# Fitting a nanobody to the strands and loops of a thymidine kinase

This site posed a problem of mixed chemistry. Leucine, methionine and valine lay along its strands among histidines, aspartates and exposed backbone groups, so a binder had to cover greasy side chains without depriving their polar neighbours of hydrogen bonds. The target was a thymidine kinase from a viral metagenome, possibly just one domain of it, and the binder was a 119-residue nanobody.

Target sequence: MLSLTLGCMFSGKTTALIQNKVEGVHMILDYDTSDATSYSISLLHSHDGDMVHCIKTKALMSIDISTADIISINEAQFFPDLVSFVQDALKQRKRVYVYGLDGDFQQKPFGDILSLIPFADSYTKLYARCVCGARAPFSKRTSTNTLQYAPHDTYRPSCRDCLTHV

Starting nanobody: QVQLQESGGGLVQSGGSLRLSCAASRNISRLIAMGWYRQAPGNQRELVASIGKRGRILYVDSVKGRFTISRDIAENTVYLQMNSLNPEDTAVYYCKGVESREYYLEPYWGKGTQVTVSS

Here is the predicted structure of the unmutated complex.
Amino acid sequence: MLSLTLGCMFSGKTTALIQNKVEGVHMILDYDTSDATSYSISLLHSHDGDMVHCIKTKALMSIDISTADIISINEAQFFPDLVSFVQDALKQRKRVYVYGLDGDFQQKPFGDILSLIPFADSYTKLYARCVCGARAPFSKRTSTNTLQYAPHDTYRPSCRDCLTHV
Amino acid sequence: QVQLQESGGGLVQSGGSLRLSCAASRNISRLIAMGWYRQAPGNQRELVASIGKRGRILYVDSVKGRFTISRDIAENTVYLQMNSLNPEDTAVYYCKGVESREYYLEPYWGKGTQVTVSS
Repeated sequence: MLSLTLGCMFSGKTTALIQNKVEGVHMILDYDTSDATSYSISLLHSHDGDMVHCIKTKALMSIDISTADIISINEAQFFPDLVSFVQDALKQRKRVYVYGLDGDFQQKPFGDILSLIPFADSYTKLYARCVCGARAPFSKRTSTNTLQYAPHDTYRPSCRDCLTHV
Repeated sequence: QVQLQESGGGLVQSGGSLRLSCAASRNISRLIAMGWYRQAPGNQRELVASIGKRGRILYVDSVKGRFTISRDIAENTVYLQMNSLNPEDTAVYYCKGVESREYYLEPYWGKGTQVTVSS
């Protein structure tokens, strides 16, 4: 089973991950944006103060999943080994939940997460709320930085109209 | 901005106890979580315990039953009671706070306090 939850920043993806009630051994994998060189046991926090144990890692294939029944992957757009890992986990009959950005701040595909859609059992796109009050499906970068990978940059959710207007 | 200051570290014999304190410069009820991490020489910093703003507590397995995290909102302080210490608990212990900002989560770290457990 493969389920995808996509959406812009602040669309509620992390809350949806934490609130996903599952039975079995649930392993939660989160992309490590720090300078760490190996995986670690840590916490994934939601904005409303929920938290769960997670593994922070830069490489999914380095994680032994043999004891897990369910695998959730947060910030999946950042993992270069995403597709290989998901295919391997599905061959082992794991239930896989993938969470991440479908598009970058320029509305271009972000990493390999969209390539999972053709063999997902389901997928959903979440949206946030724009400052103007409309549905916000986009991540607007508020700085002038042009790099796609900028996890520590500044962002806000944006509707289409506010994306093109200052 | 939240400033965090640890205290209560030191040298203790195996089987002994220590109580760490983390004083925050702002009301800790505004933080969505506070917790303790530790780093032994040559290792990465690892989670020890965390307490959320709604009172949920999480421990790593290696300290369950020996360590107790608590908070005193009136004193803006989080504590780690460490019992039945062994030499493998020797590390620098760091306090962490997490604040939910409008569009991001902001982490704050203390400077750390050394805990040394002699055999």

All structures and binding effects here came from computational prediction, not laboratory measurement. Numbering is sequential along each chain and follows no antibody scheme.

At the start, the nanobody's CDR2 lay against target Met51, Val52 and His53, while CDR3 covered target His45 and His47 and reached Phe10. A script chose the edits, and each step was made on, and compared with, the best design so far, called the working design.

## Step 1: G52F and Y104R

Gly52 in CDR2 only grazed target Met51, and Tyr104 in CDR3 brushed target Phe10 and His47. As a result of G52F and Y104R, much predicted affinity was lost, and the starting nanobody remained the working design.

The variant had no reliable pose. A phenyl ring may not have fitted where glycine sat, or arginine may have replaced a useful aromatic, but the pair did not separate these possibilities.

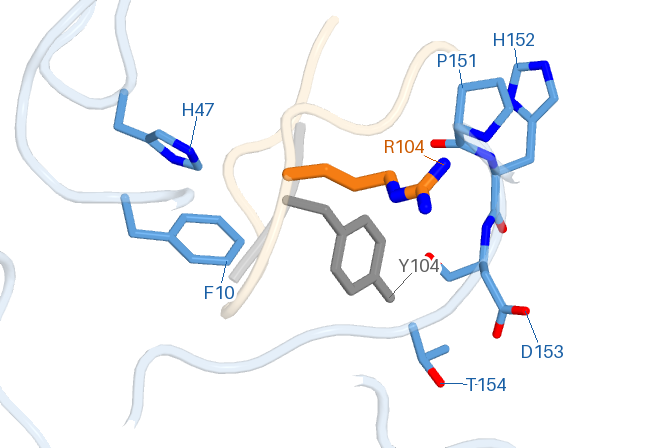
Y104R overlaid on the earlier pose near target Phe10, His47 and Asp153, with the old side chain gray, the new one orange and target residues blue. Each close-up shows one of several predicted models, with close polar atoms joined by dashes; the text follows the consensus of the predictions, so the two can differ.

## Step 2: Y59L and Y104W

Tyr59 in CDR2 made glancing contact with target His53, as Tyr104 did with Phe10 and His47. With Y59L and Y104W installed, the nanobody was predicted to be a far inferior binder, and both were dropped.

Again no dependable pose emerged. Such light contacts explained little, though either tyrosine may have helped shape the nanobody's own surface.

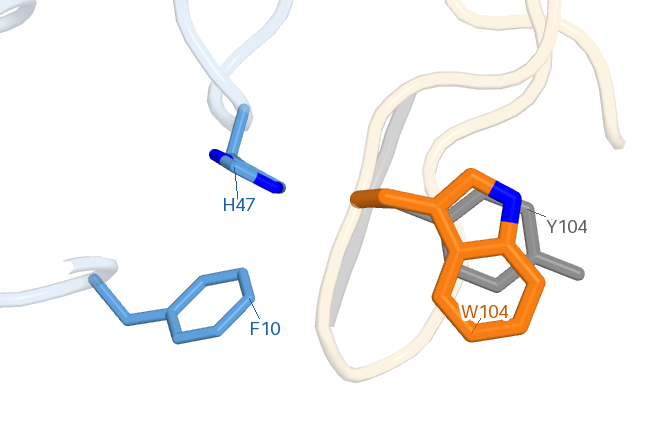
Y104W beside target Phe10 and His47.

## Step 3: R56K and L58V

In CDR2, Arg56 hydrogen-bonded to the backbone of target Met51, and Leu58 rested on target Met51, Val52 and His53. R56K and L58V made predicted binding stronger, and both entered the working design.

Lys56 kept the backbone bond, leaned on Met51 and formed a salt bridge with target Asp50. Val58 gave up Val52 but met target Leu43, and the binder's Arg54 paired with target Asp48. Better charge pairing with this acidic stretch was a plausible reason, although neither edit was tested alone.

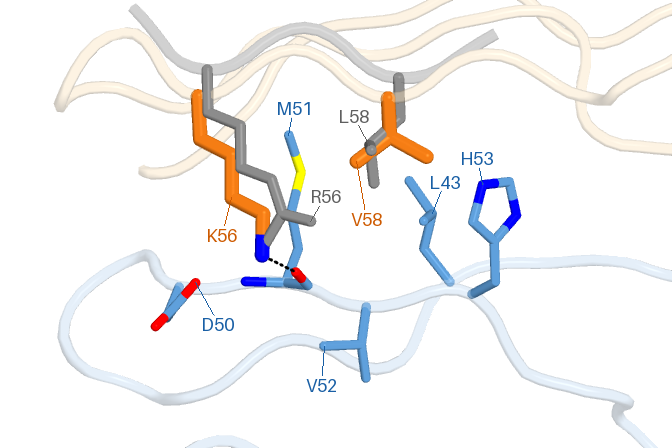
R56K and L58V with target Leu43, Asp50, Met51, Val52 and His53.

## Step 4: I32F and L105V

Ile32 in CDR1 sat against target Gly49, and Leu105 in CDR3 lay across target His45 and His47. I32F and L105V brought a large loss of predicted affinity and were discarded.

The complex could not be modelled with confidence. Phenylalanine may have crowded the target's backbone at Gly49, while valine, a carbon shorter than leucine, may have fallen short of the histidine rings.

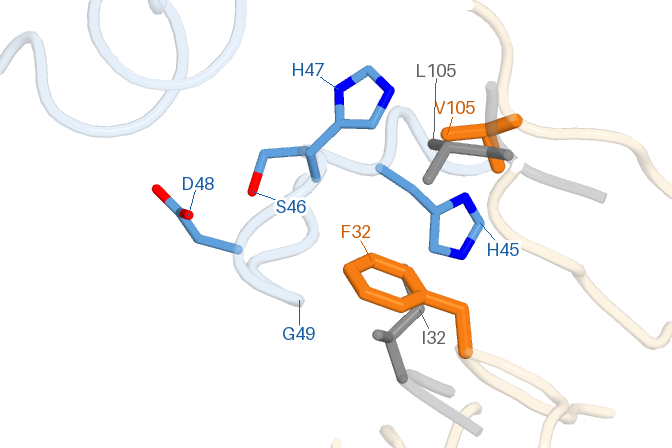
I32F and L105V near target His45, His47 and Gly49.

## Step 5: S50M and V58L

Ser50 in CDR2 touched target Met51, and Val58 contacted target Leu43, Met51 and His53. With S50M installed and V58L restoring the original leucine, the nanobody was a superior binder in the prediction and became the working design.

Met50 reached both Leu43 and Met51, and Leu58 regained Val52 while keeping valine's partners. The longer nonpolar side chains probably covered this hydrophobic patch more fully. That apparently outweighed losing the hydrogen bond from framework Gln44 to target Ser38 and the packing of binder Arg54 on target Asp48.

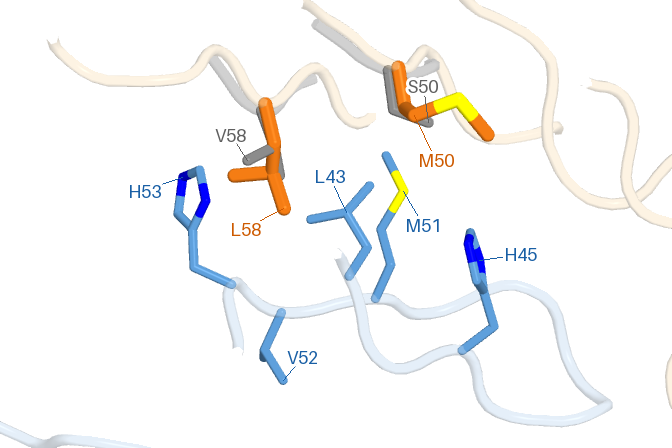
S50M and V58L against target Leu43, Met51, Val52 and His53.

## Step 6: M50D and L105T

The binder's Met50 covered target Leu43 and Met51, and its Leu105 covered target His45 and His47. M50D and L105T made modelled binding much weaker, so neither was kept.

No trustworthy pose was found. Burying a carboxylate against leucine and methionine would cost it its water with little in return, and threonine offered the histidines less hydrocarbon. Either could have been responsible.

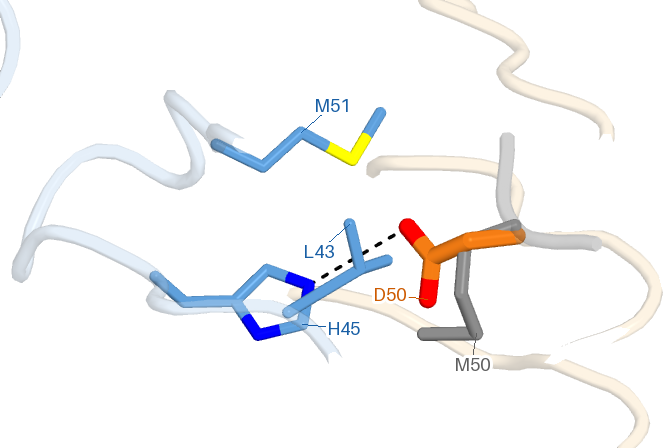
M50D near target Leu43, His45 and Met51.

## Step 7: I32V and A33G

In CDR1, Ile32 contacted target Gly49, while Ala33 just reached target His45 and Met51. As a result of I32V and A33G, predicted affinity was neither clearly gained nor lost, and the working design stood.

Val32 still met Gly49, and Gly33 still skimmed His45. Elsewhere, binder Gln44 recovered its bond to target Ser38 and binder Met50 touched His45, but binder Ser100 lost its bond to the backbone of target His47. The deleted methyl groups seemed dispensable, or their loss was offset.

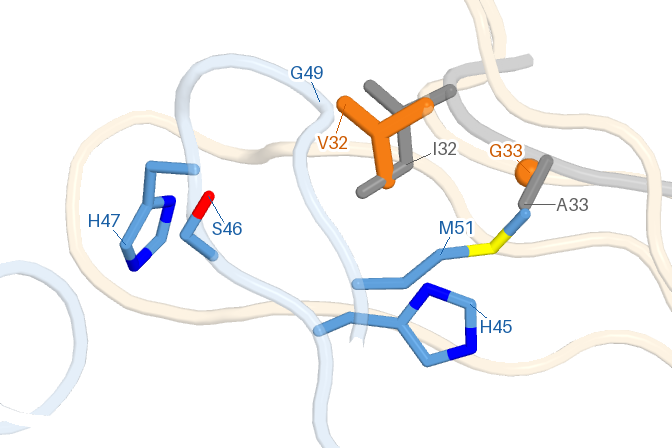
I32V and A33G beside target His45, Gly49 and Met51.

## Step 8: G52N and P107D

Gly52 lay at the fringe of target Met51, and Pro107 in CDR3 had no lasting target contact. With G52N and P107D installed, the nanobody was predicted to be a superior binder, and both were carried forward.

Asn52 hydrogen-bonded to the backbone of target Gly49 and settled against Met51, whereas Asp107 stayed clear of the target. In the framework, Gln44 bonded to target Ser38 and Glu46 to the backbone of target Ile41. A compact amide satisfying exposed backbone offered the simplest explanation, but an indirect contribution from Asp107 could not be excluded.

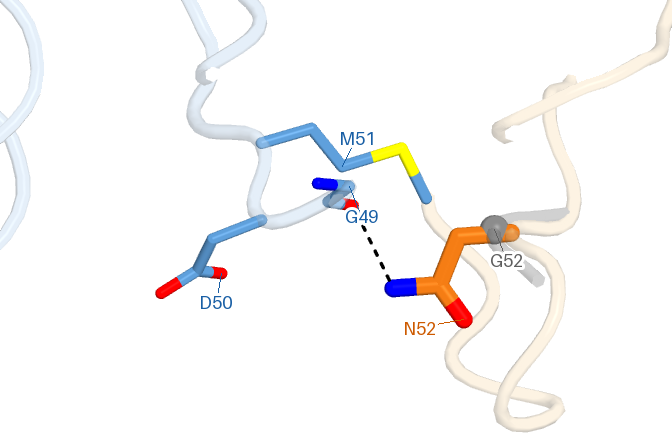
G52N with target Gly49, Asp50 and Met51.

## Step 9: S100V and L105N

Ser100 in CDR3 hydrogen-bonded to both the backbone and the side chain of target His47, and Leu105 rested on target His45 and His47. S100V and L105N made computed binding far weaker and were set aside.

The variant lacked a convincing pose. Valine had no hydroxyl to offer His47, and asparagine put an amide where hydrocarbon had covered the rings, so each edit probably disturbed the same small region.

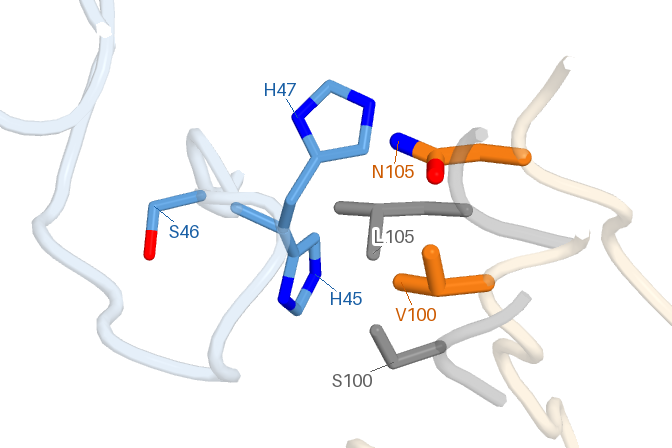
S100V and L105N near target His45, Ser46 and His47.

## Step 10: R54K and Y59N

In CDR2, Arg54 now hydrogen-bonded to the backbone of target Asp48, and the backbone of Tyr59 bonded to target His53. R54K and Y59N left predicted affinity about where it was, and the working design was unchanged.

Lys54 held no persistent contact, suggesting that arginine's bond was worth little. Asn59 preserved the link to His53, which as a backbone bond did not require the tyrosine ring.

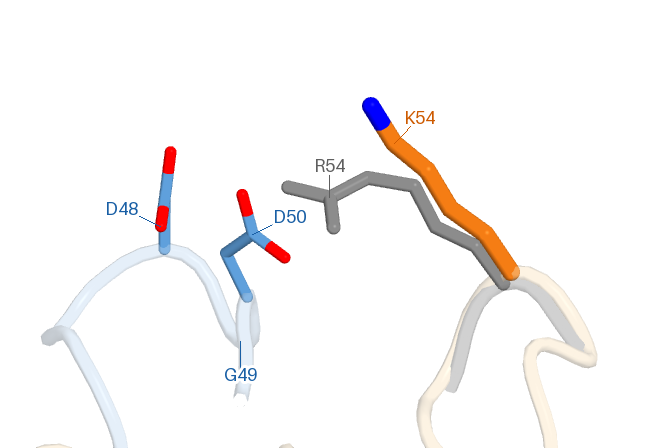
R54K near target Asp48, Gly49 and Asp50.

## Step 11: L58F and Y59L

Leu58 nestled among target Leu43, Met51, Val52 and His53, next to Tyr59 and its backbone bond to His53. With L58F and Y59L installed, the nanobody was modelled as a far inferior binder and was not retained.

Phe58 kept only Leu43 and His53, and Leu59 lost steady contact with the target. The framework contacts also shifted, with Glu46 leaving target Ser40. The rigid ring, the new leucine or both may have displaced CDR2 along the target's strand.

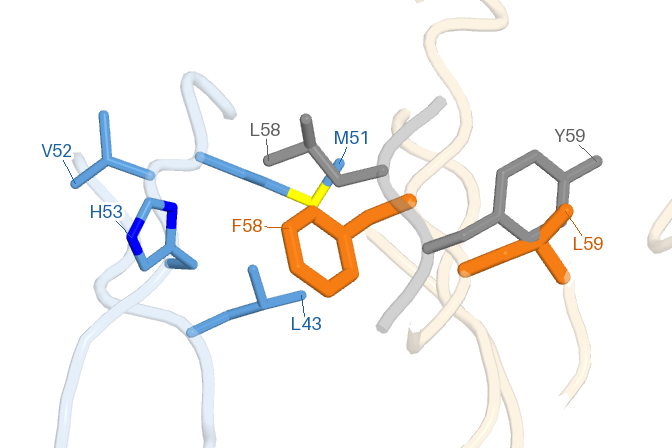
L58F and Y59L with target Leu43, Met51, Val52 and His53.

## Step 12: L58F and Y104F

Leu58 again started against target Leu43, Met51, Val52 and His53, and Tyr104 lightly touched target Phe10 and His47. L58F and Y104F made predicted binding much weaker, and neither was adopted.

Both phenylalanines kept their predecessors' contacts. However, binder Lys56 lost its bond to the Met51 backbone, and binder Glu46 let go of target Ser40 and Ile41. The bulkier Phe58 may have propped the surfaces apart, though the missing hydroxyl at position 104 could also have mattered.

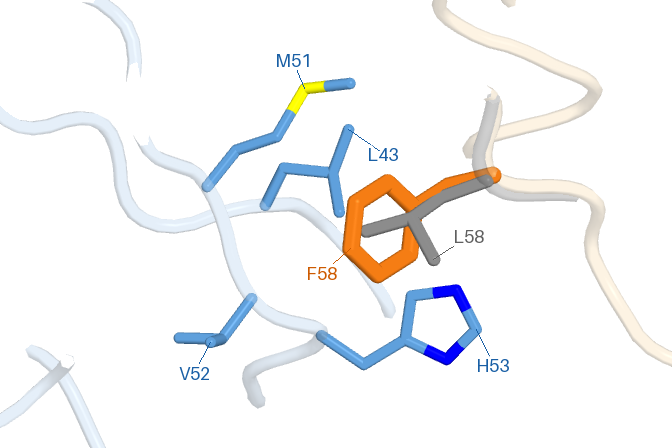
L58F against target Leu43, Met51, Val52 and His53.

## Step 13: L31F and M50S

Leu31 in CDR1 had no consistent target contact, while the binder's Met50 bridged target Leu43 and Met51. As a result of L31F and M50S, predicted affinity was lost, and the working design stayed as it was.

Phe31 made no steady contact either, and Ser50 touched only Met51. Framework Tyr37 and Glu46 lost their bonds to target Ser42 and Ile41, although Gln44 found new contacts. Uncovering Leu43 was the likelier cause, in keeping with step 5.

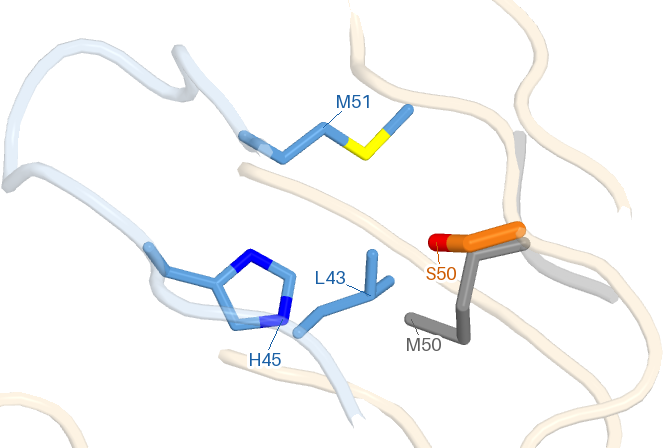
M50S near target Leu43, His45 and Met51.

## Step 14: R54N and Y103R

Arg54 bonded to the backbone of target Asp48, and Tyr103 in CDR3 lay against target Phe10, Arg156 and Pro157. With R54N and Y103R installed, the nanobody was predicted to be a roughly equivalent binder and did not replace the working design.

Asn54 scarcely reached Asp48, and binder Ser100 lost its backbone bond to target His47. Arg103 kept Phe10 and Pro157 but not Arg156. Its long stem and flat guanidinium may have stood in for the aromatic ring.

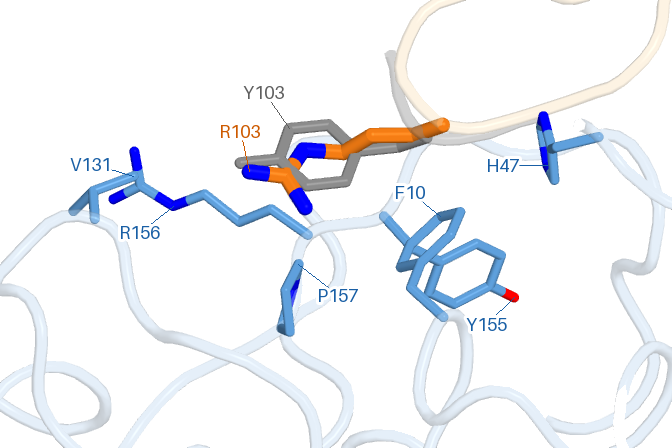
Y103R with target Phe10, Arg156 and Pro157.

## Step 15: N52F and Y59I

Asn52 bonded to the backbone of target Gly49 and touched target Met51, while Tyr59 held target His53 through its own backbone. N52F and Y59I made modelled binding far weaker and were not carried forward.

No pose could be assigned with confidence. Phenylalanine could not supply the amide's hydrogen bond and, as in step 1, may have been too large. Isoleucine at 59 was also suspect, given how variants with leucine there had fared.

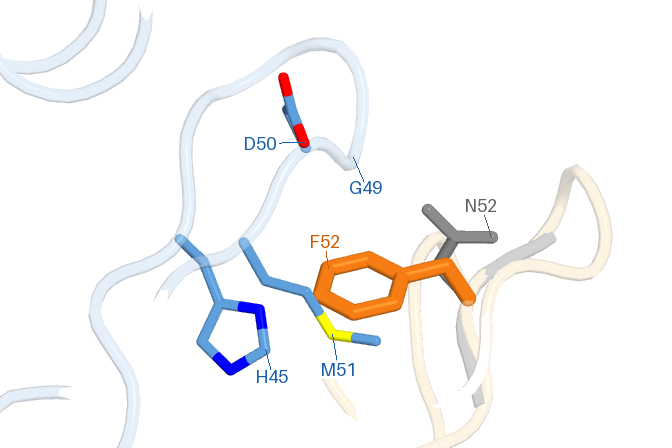
N52F overlaid on the earlier pose near target Gly49, Asp50 and Met51.

## Step 16: R54W and Y59T

Arg54 was hydrogen-bonded to the backbone of target Asp48, and the backbone of Tyr59 to target His53. R54W and Y59T led to a loss of predicted affinity, leaving the working design in place.

Trp54 spread over target Asp48, Gly49 and Asp50, but Thr59 only brushed His53, and binder Glu46 lost target Ser40 and Ile41. An indole probably gained little on so acidic a surface, and the lost hydrogen bonds may have cost more.

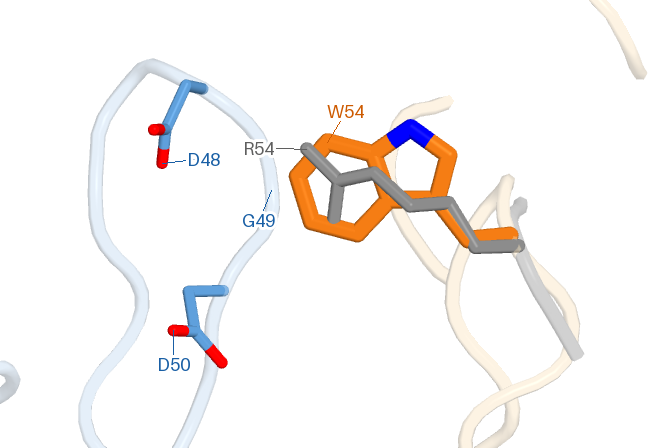
R54W beside target Asp48, Gly49 and Asp50.

## The resulting nanobody

The best design overall came from step 8 and differed from the start by S50M, G52N, R56K and P107D. Its predicted binding was far better than the starting nanobody's, and its interface was modelled with confidence.

Final sequence: QVQLQESGGGLVQSGGSLRLSCAASRNISRLIAMGWYRQAPGNQRELVAMINKRGKILYVDSVKGRFTISRDIAENTVYLQMNSLNPEDTAVYYCKGVESREYYLEDYWGKGTQVTVSS

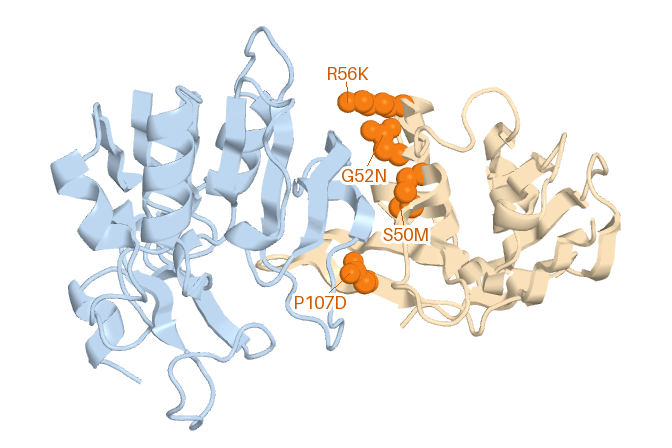
The whole final complex, with the target pale blue, the nanobody pale orange and side chains that differ from the start as orange spheres.

## What this target wants

Because edits came in pairs, the preferences at single positions remain inferences. The predictions favored flexible, nonpolar side chains over the target's Leu43 and Met51 patch, with methionine at binder position 50 and leucine at 58. Beside that patch they favored polar partners: Asn52 for the backbone of target Gly49, Lys56 for target Asp50 and the Met51 backbone, and a residue at 59 that preserved the backbone bond to target His53, as tyrosine and asparagine did.

In CDR3, the models favored keeping Ser100 to hydrogen-bond with target His47, Leu105 to cover His45 and His47, and Tyr104 despite its light contact. Framework Tyr37, Gln44, Glu46 and Leu47 extended the interface along the target from Ala36 to Leu43. Binder positions 54 and 103 appeared more forgiving, as did trimming at 32 and 33.

The predictions disfavored variants with phenylalanine at binder positions 32, 52 or 58, aspartate or serine at 50, leucine, isoleucine or threonine at 59, and shorter or polar side chains at 105.